# A nanobody against a Bacteroidota HMA domain

The target was an HMA (heavy-metal-associated) domain-containing protein from Bacteroidota, and the sequence used may be just one domain of it. The site combined a helical face with a neighbouring strand and its flanking loops.

Target sequence: MNTLQFKTNINCANCVRAVTPTLNGEPAIASWQVDTENPNKVLTVTTDLSEAQVLALVADAGFQAEKA

Starting nanobody (VHH): QWQLVESGGGLVQAGGSLRLSCTASGRPLSNYRMGWYRQTAGNEREWVAYIIDPDQIDYADSVKGRFTISRDNAKNTVYLQMNSLKPEDTAVYYCAAFKVEISGSIIRVTIISWGQGTPVTVSS

Here is the predicted structure of the unmutated complex.
């Protein structure tokens, strides 16, 4: 498994709640974290998924992400 | 190691009800957050419900008003009461346990365990 990092617009606790169902529903994701006070709102994901697959998940949840 | 075991699935007619149970062995559920997901063949798992604590329960829009999640910590069990079932509710239902850790502004979520699934079929 690899650790992938993304710049996002996940900027608050309610935003974390909103993305949680989508990220937790992917069996290939072992863990994830968001630093909501970081200027780039960095999402860190531990997974075997590709960067493109994780970007698609974040978009499905209604948020924006790009490779950090 | 945790084992989560789902039960209570089966065949039911549209409009009917089922109660799913998710029982954990090895560790108490009270220390973890729990959710239900469902999956049809060839599709991604779909979130159904979360129970974070007594004051934070959330449901997918497609099941609001019909499904109720609850937790009995004494029995180490999470329930999903499914009422007014529709054919589109047909899926394999999974429970999951996860931990949320907060350190300052960092929120970390770790998925601890998934159950093996319990199939639910809703006939028209």
């Amino acid at each position: 498994m690899n650790t992938l990092q993304f710049k996002t617009n996940i900027n608050c606790a309610n935003c974390v709640r909103a993305v949680t169902p989508t990220l937790n529903g992917e069996p290939a994701i072992a863990s994830w974290q968001v630093d909501t006070e970081n200027p780039n709102k960095v999402l860190t994901v531990t997974t075997d998924l590709s960067e493109a697959q994780v970007l698609a998940l974040v978009a499905d949840a209604g948020f924006q992400a790009e490779k950090a | 190691q945790w084992q989560l075991v789902e039960s209570g699935g089966g065949l039911v007619q549209a409009g009917g009800s089922l109660r799913l149970s998710c029982t954990a062995s090895g560790r108490p559920l009270s220390n973890y957050r729990m959710g239900w997901y469902r999956q049809t063949a060839g599709n991604e798992r779909e979130w159904v419900a979360y129970i974070i604590d007594p004051d934070q329960i959330d449901y997918a829009d497609s099941v609001k008003g019909r499904f109720t999640i609850s937790r009995d910590n004494a029995k180490n069990t999470v329930y999903l009461q499914m009422n007014s079932l529709k054919p589109e509710d047909t899926a394999v239902y999974y429970c999951a346990a996860f931990k949320v850790e907060i350190s300052g502004s960092i929120i970390r979520v770790t998925i601890i365990s998934w159950g093996q699934g319990t199939p639910v079929t809703v006939s028209s």

All structures and outcomes here are model predictions, not experimental findings. Residues are numbered sequentially along each chain, without an antibody numbering scheme.

At the start, the binder's CDR3 ran alongside the target strand, with S105, I107, V109 and I111 making backbone hydrogen bonds to target T36, V34, W32 and A30, respectively. The binder's framework and CDR2 covered the helix, where binder D58 formed a salt bridge with target R17. Each step mutated the best binder so far, the incumbent, and was compared with it.

## The helical face and the strand edge

Step 1 combined Y50->I + R108->E + T110->Q. In CDR2, Y50 had rested on target T20 and P21 and hydrogen-bonded to the T20 backbone. In CDR3, R108 had hydrogen-bonded to target Q33, while T110 had grazed target A30 and S31. Computed binding went down. The complex could not be modelled reliably, and no single mutation could be blamed.

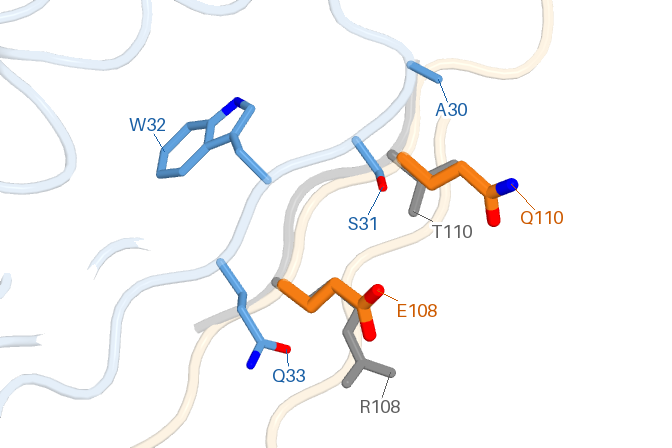
Binder R108->E + T110->Q beside target A30, S31, W32 and Q33, with old side chains gray, new ones orange and target residues blue. The close-ups each come from a single predicted structure, whose polar contacts are dashed; the discussion ignores those that don't recur across predictions.

Step 2 paired Y50->Q + V109->I, changing the same helix contact and a valine that lay against target W32. Computed binding held about level, and the incumbent stayed. Q50 only brushed the helix, I109 kept the valine's contacts, and binder I107 gained a contact with target A13. The ring at position 50 seemed dispensable, unless the two mutations offset each other.

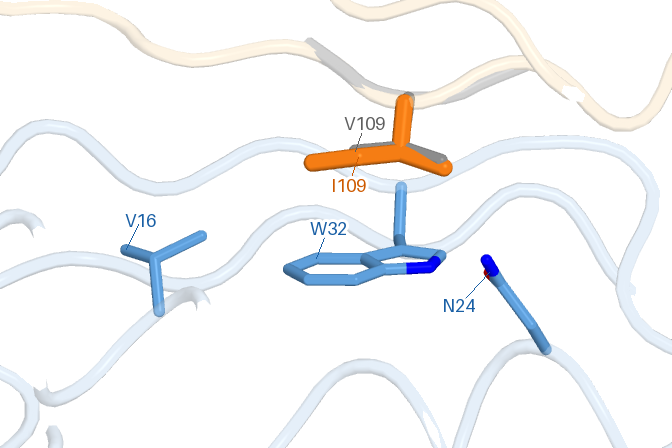
Binder V109->I near target V16, N24 and W32.

In step 3, Y50->R alone replaced the tyrosine over target T20 and P21. This sent computed binding down and left the binder's placement uncertain. A positive charge near target R17 may have been unfavorable, though there were no dependable contacts to confirm it.

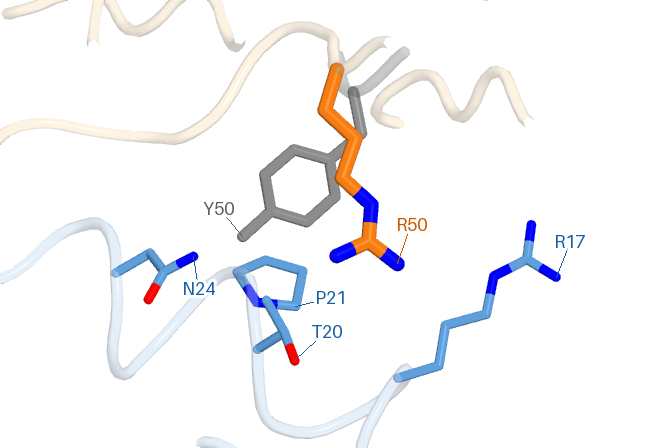
Binder Y50->R with target R17, T20, P21 and N24.

Step 4 made S105->D + V109->T. S105 had hydrogen-bonded to target D35 and T36 and touched E37, while V109 had paired with target W32. Computed binding went down sharply, and no trustworthy arrangement emerged. An aspartate beside the acidic target D35 and E37 could have been repelled, but this step did not separate the mutations.

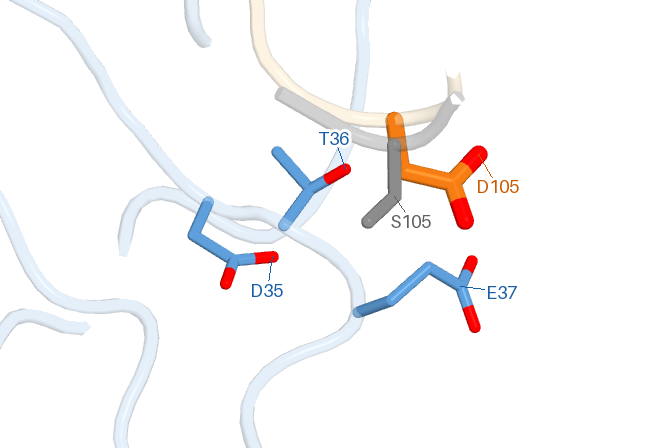
Binder S105->D beside target D35, T36 and E37.

## Between helix and strand, and out to CDR2

Step 5 introduced F98->W + I107->Y in CDR3. F98 had scarcely reached target N24, and I107 had touched target V16 while pairing with the V34 backbone. Computed binding went up, and this design became the incumbent. W98 lay against target T20 and N24, while Y107 kept the backbone bond and spanned target A13, V16 and T36. Binder I106 lost its contact with target Q33. The larger aromatic side chains probably filled more space along the helix, though their separate contributions were unresolved.

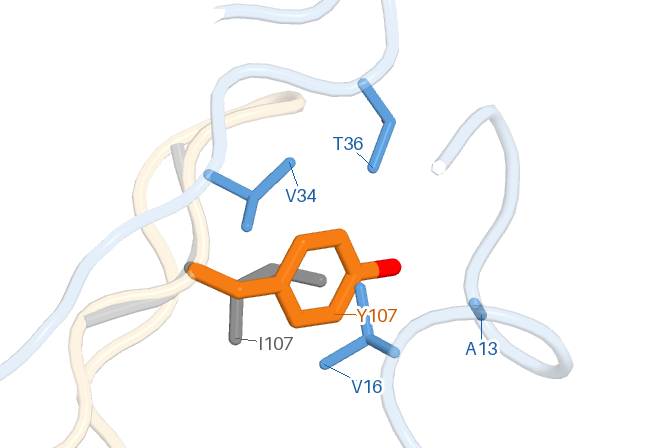
Binder I107->Y among target A13, V16, V34 and T36.

Step 6, P54->G, changed a CDR2 residue with no lasting target contact. There was essentially no change in computed binding, and the mutation was not kept. Glycine made no stable contact either, consistent with a position outside the interface.

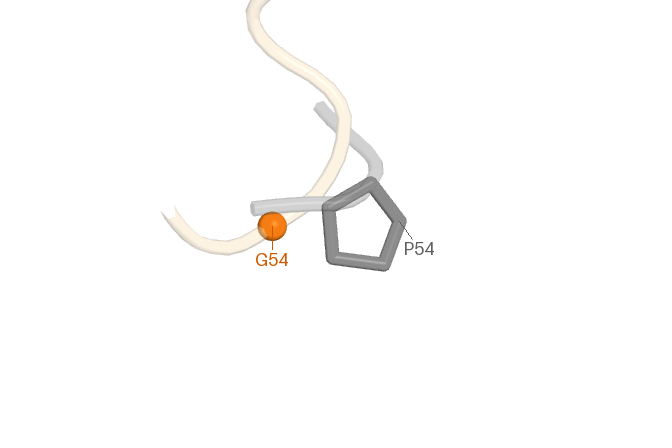
Binder P54->G, with no target residue close enough to draw.

Step 7 brought together D58->T + V109->R + I111->T. D58 had no persistent contact in this incumbent, V109 lay on target W32, and I111 touched target N24 and paired with A30. Computed binding went far down. T58 stayed unengaged, while R109 kept its hold on target W32 and added hydrogen bonds to N24 and the I29 and A30 backbones. However, T111 lost the backbone pairing, the binder shifted, and its framework residues R45 and W114 left target P27 and G25. The added hydrogen bonds apparently could not make up for the disturbed fit.

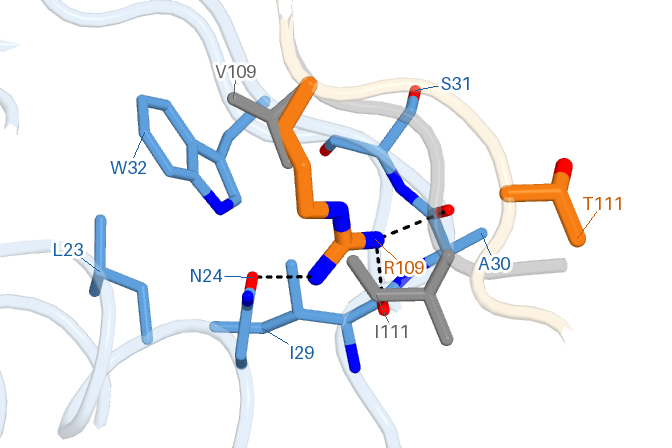
Binder V109->R + I111->T near target N24, I29, A30 and W32.

Step 8 tested V109->L alone, again at the valine against target W32. Computed binding went down. L109 preserved the contact and backbone bond, but binder W98 came away from target T20. Leucine branches farther from the backbone than valine or isoleucine, so it may have suited the strand less well or nudged its neighbours.

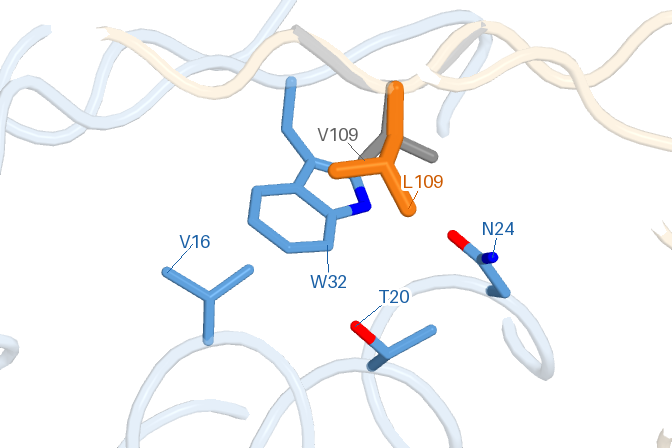
Binder V109->L with target V16, T20, N24 and W32.

Step 9 combined Y32->L + R108->S + I111->L. Binder Y32, in CDR1, had no regular partner; R108 had bonded to target Q33, and I111 had met target N24 and A30. Computed binding went up substantially, and all three mutations were carried forward. L32 remained off the interface, S108 still hydrogen-bonded to target Q33, and L111 retained only the backbone bond to target A30. Elsewhere, binder Y50 gained a hydrogen bond to target N24, I106 regained target Q33, and W98 lost target T20. A short serine may cost less to hold still than arginine, but the contacts did not clearly explain so large a gain or single out a mutation.

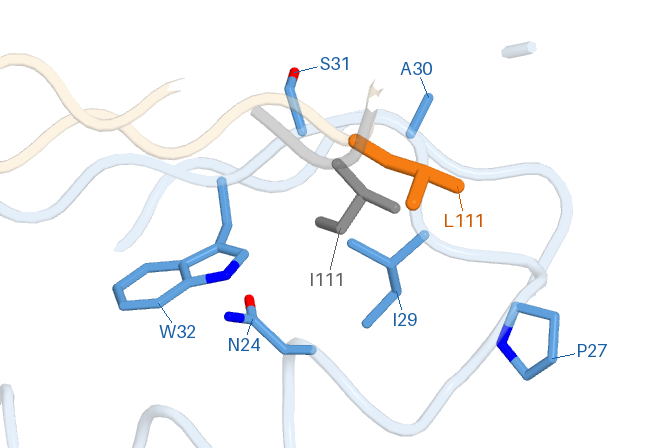
Binder I111->L near target N24, P27, I29 and A30.

## The aromatic contacts along the helix

Step 10 made W98->Q + Y107->M, replacing the ring on target N24 and the ring across target A13, V16 and T36. Computed binding went down steeply, with no reliable model of the complex. Flexible side chains may have been poor substitutes for broad, rigid rings.

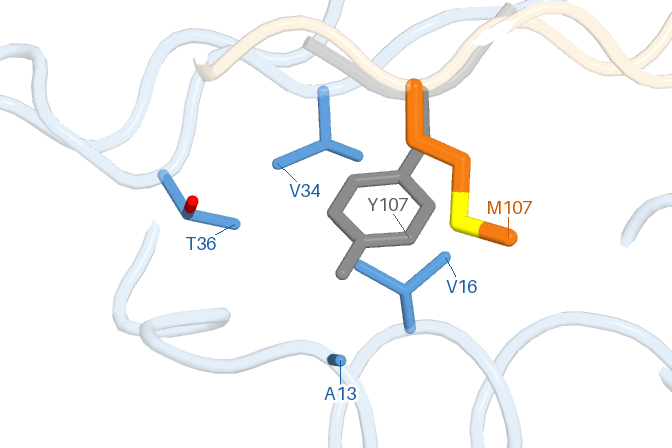
Binder Y107->M among target A13, V16, V34 and T36.

In step 11, W98->Y changed only the tryptophan against target N24. That was enough to send computed binding far down. Y98 found no consistent contact, and the salt bridge from binder D58 to target R17 disappeared. Aromatic character alone seemed insufficient here; tryptophan's larger double ring probably mattered.

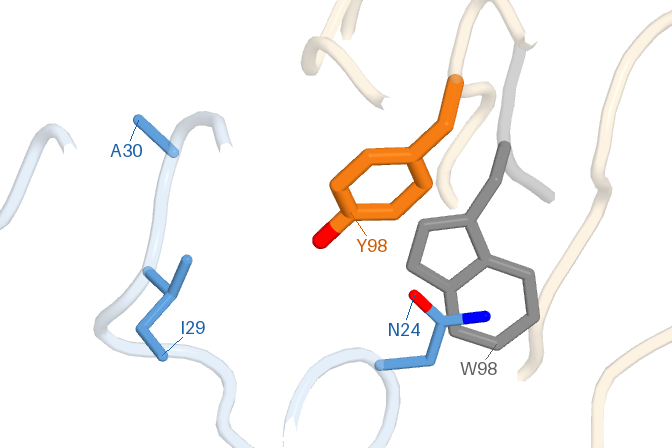
Binder W98->Y with target N24, I29 and A30.

Step 12 introduced Y50->W + Y107->E + S108->M. Y50 had covered target T20 and P21 and bonded to N24, Y107 had spanned target A13, V16 and T36, and S108 had bonded to target Q33. Computed binding went down by a wide margin. W50 and M108 still touched the target but lost those hydrogen bonds. E107 kept only its backbone pairing, and binder S105 lost its bonds to target T36. Placing a charge against nonpolar target A13 and V16 was one plausible cost among several.

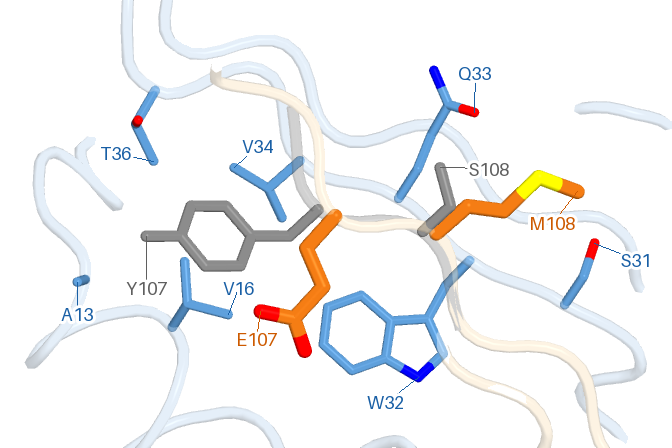
Binder Y107->E + S108->M near target A13, V16, Q33, V34 and T36.

Step 13 paired W98->Q + Y107->F, revisiting the contacts with target N24 and the patch around target V16. Computed binding went down heavily, and the binder could not be placed with confidence. Given step 11, losing tryptophan may have been enough, so the value of the Y107 hydroxyl remained unknown.

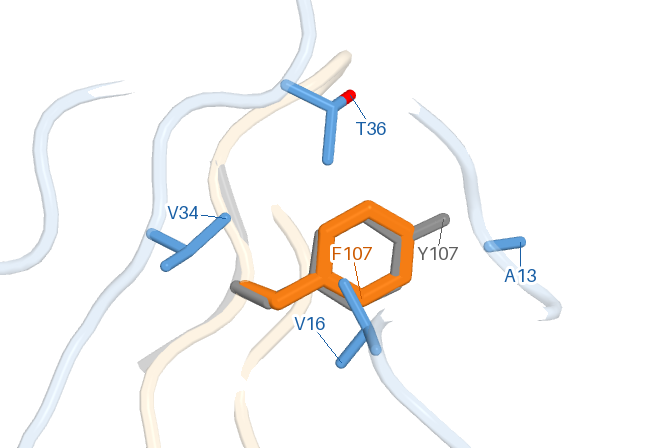
Binder Y107->F beside target A13, V16, V34 and T36.

## The CDR3 strand and its neighbours

Step 14, I106->H, replaced a side chain lying across target Q33 and D35. Computed binding went a long way down. H106 hydrogen-bonded to target Q33 but no longer touched D35. The helix contacts also rearranged: binder Y37 traded its bonds to the target P21 and G25 backbones for one to the N24 backbone, and binder R33 engaged target N24. Isoleucine's shape and preference for strands may have helped seat the whole binder.

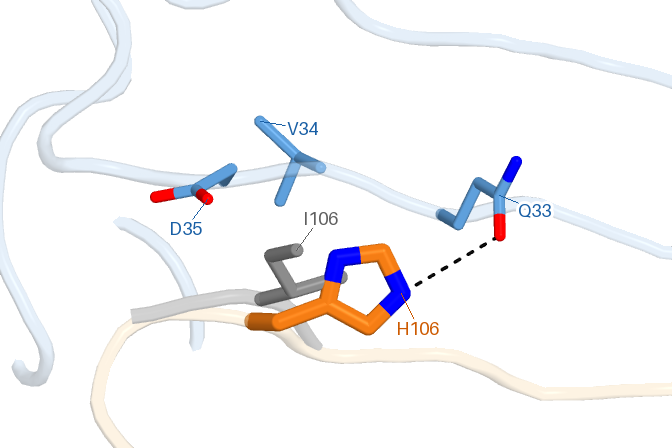
Binder I106->H beside target Q33, V34 and D35.

Step 15 combined R33->D + W98->Y + Y107->I. Binder R33, in CDR1, had skimmed target T20, while W98 had met target N24 and Y107 had covered target A13, V16 and T36. Again computed binding went far down. D33 had no stable partner, Y98 touched target N24 and bonded to its backbone, and the I107 side chain reached only target V16. Smaller side chains at 98 and 107 were a likely cause, although the charge reversal could have contributed.

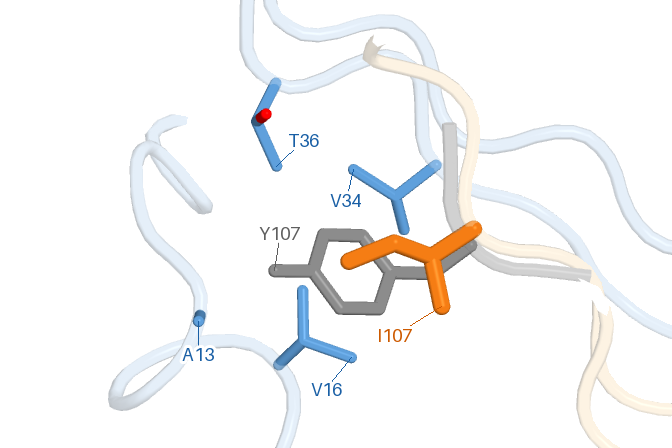
Binder Y107->I among target A13, V16, V34 and T36.

Step 16 made V109->T alone, at the valine paired with target W32. Computed binding went up, giving a new incumbent. T109 made the same contacts, so these did not explain the gain. Threonine keeps valine's branching at the beta carbon and adds a hydroxyl, which might suit the partly polar surroundings near target N24. The result also pointed to S105->D as the likelier problem in step 4, although the rest of the binder had changed since then.

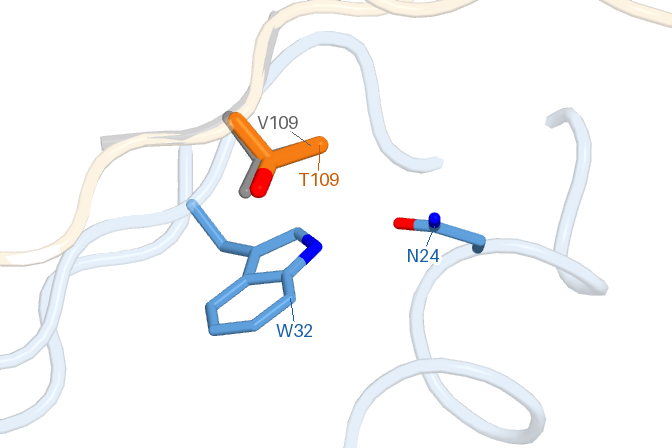
Binder V109->T near target N24 and W32.

## The whole interface

The design from step 16 was the best overall, with computed binding far above the start and a confidently predicted interface. It carried Y32->L + F98->W + I107->Y + R108->S + V109->T + I111->L.

Final sequence: QWQLVESGGGLVQAGGSLRLSCTASGRPLSNLRMGWYRQTAGNEREWVAYIIDPDQIDYADSVKGRFTISRDNAKNTVYLQMNSLKPEDTAVYYCAAWKVEISGSIYSTTLISWGQGTPVTVSS

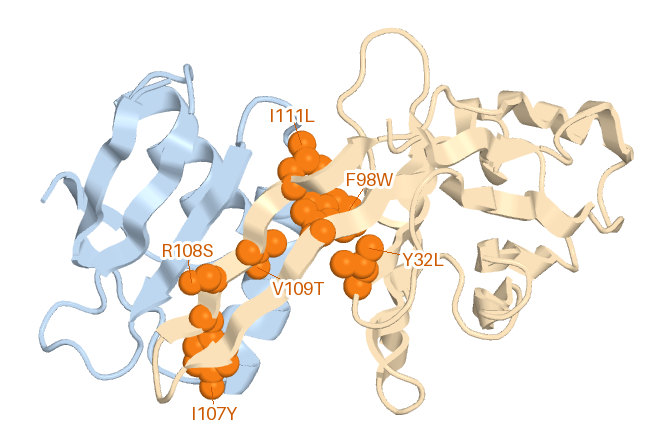
The final complex, with the target pale blue, the binder pale orange and side chains that differ from the start as orange spheres.

The predictions favored a binder whose CDR3 paired its backbone with the target strand through positions 105, 107, 109 and 111. Along that stretch, they favored serine at 105 beside the acidic target residues, isoleucine at 106, tyrosine at 107 over target A13 and V16, and a beta-branched residue at 109, preferably threonine. Serine at 108 and leucine at 111 were supported only as a group with L32.

On the helical face, the favored design set binder W98 against target N24, kept Y37, W47 and Y50 around target P21, and paired D58 with target R17. The predictions argued most directly against arginine at binder position 50, tyrosine in place of W98, histidine at 106 and leucine at 109. Combined mutations also cautioned against acidic residues at 105 or 107, arginine at 109, and new hydrogen bonds gained at the expense of the strand pairing.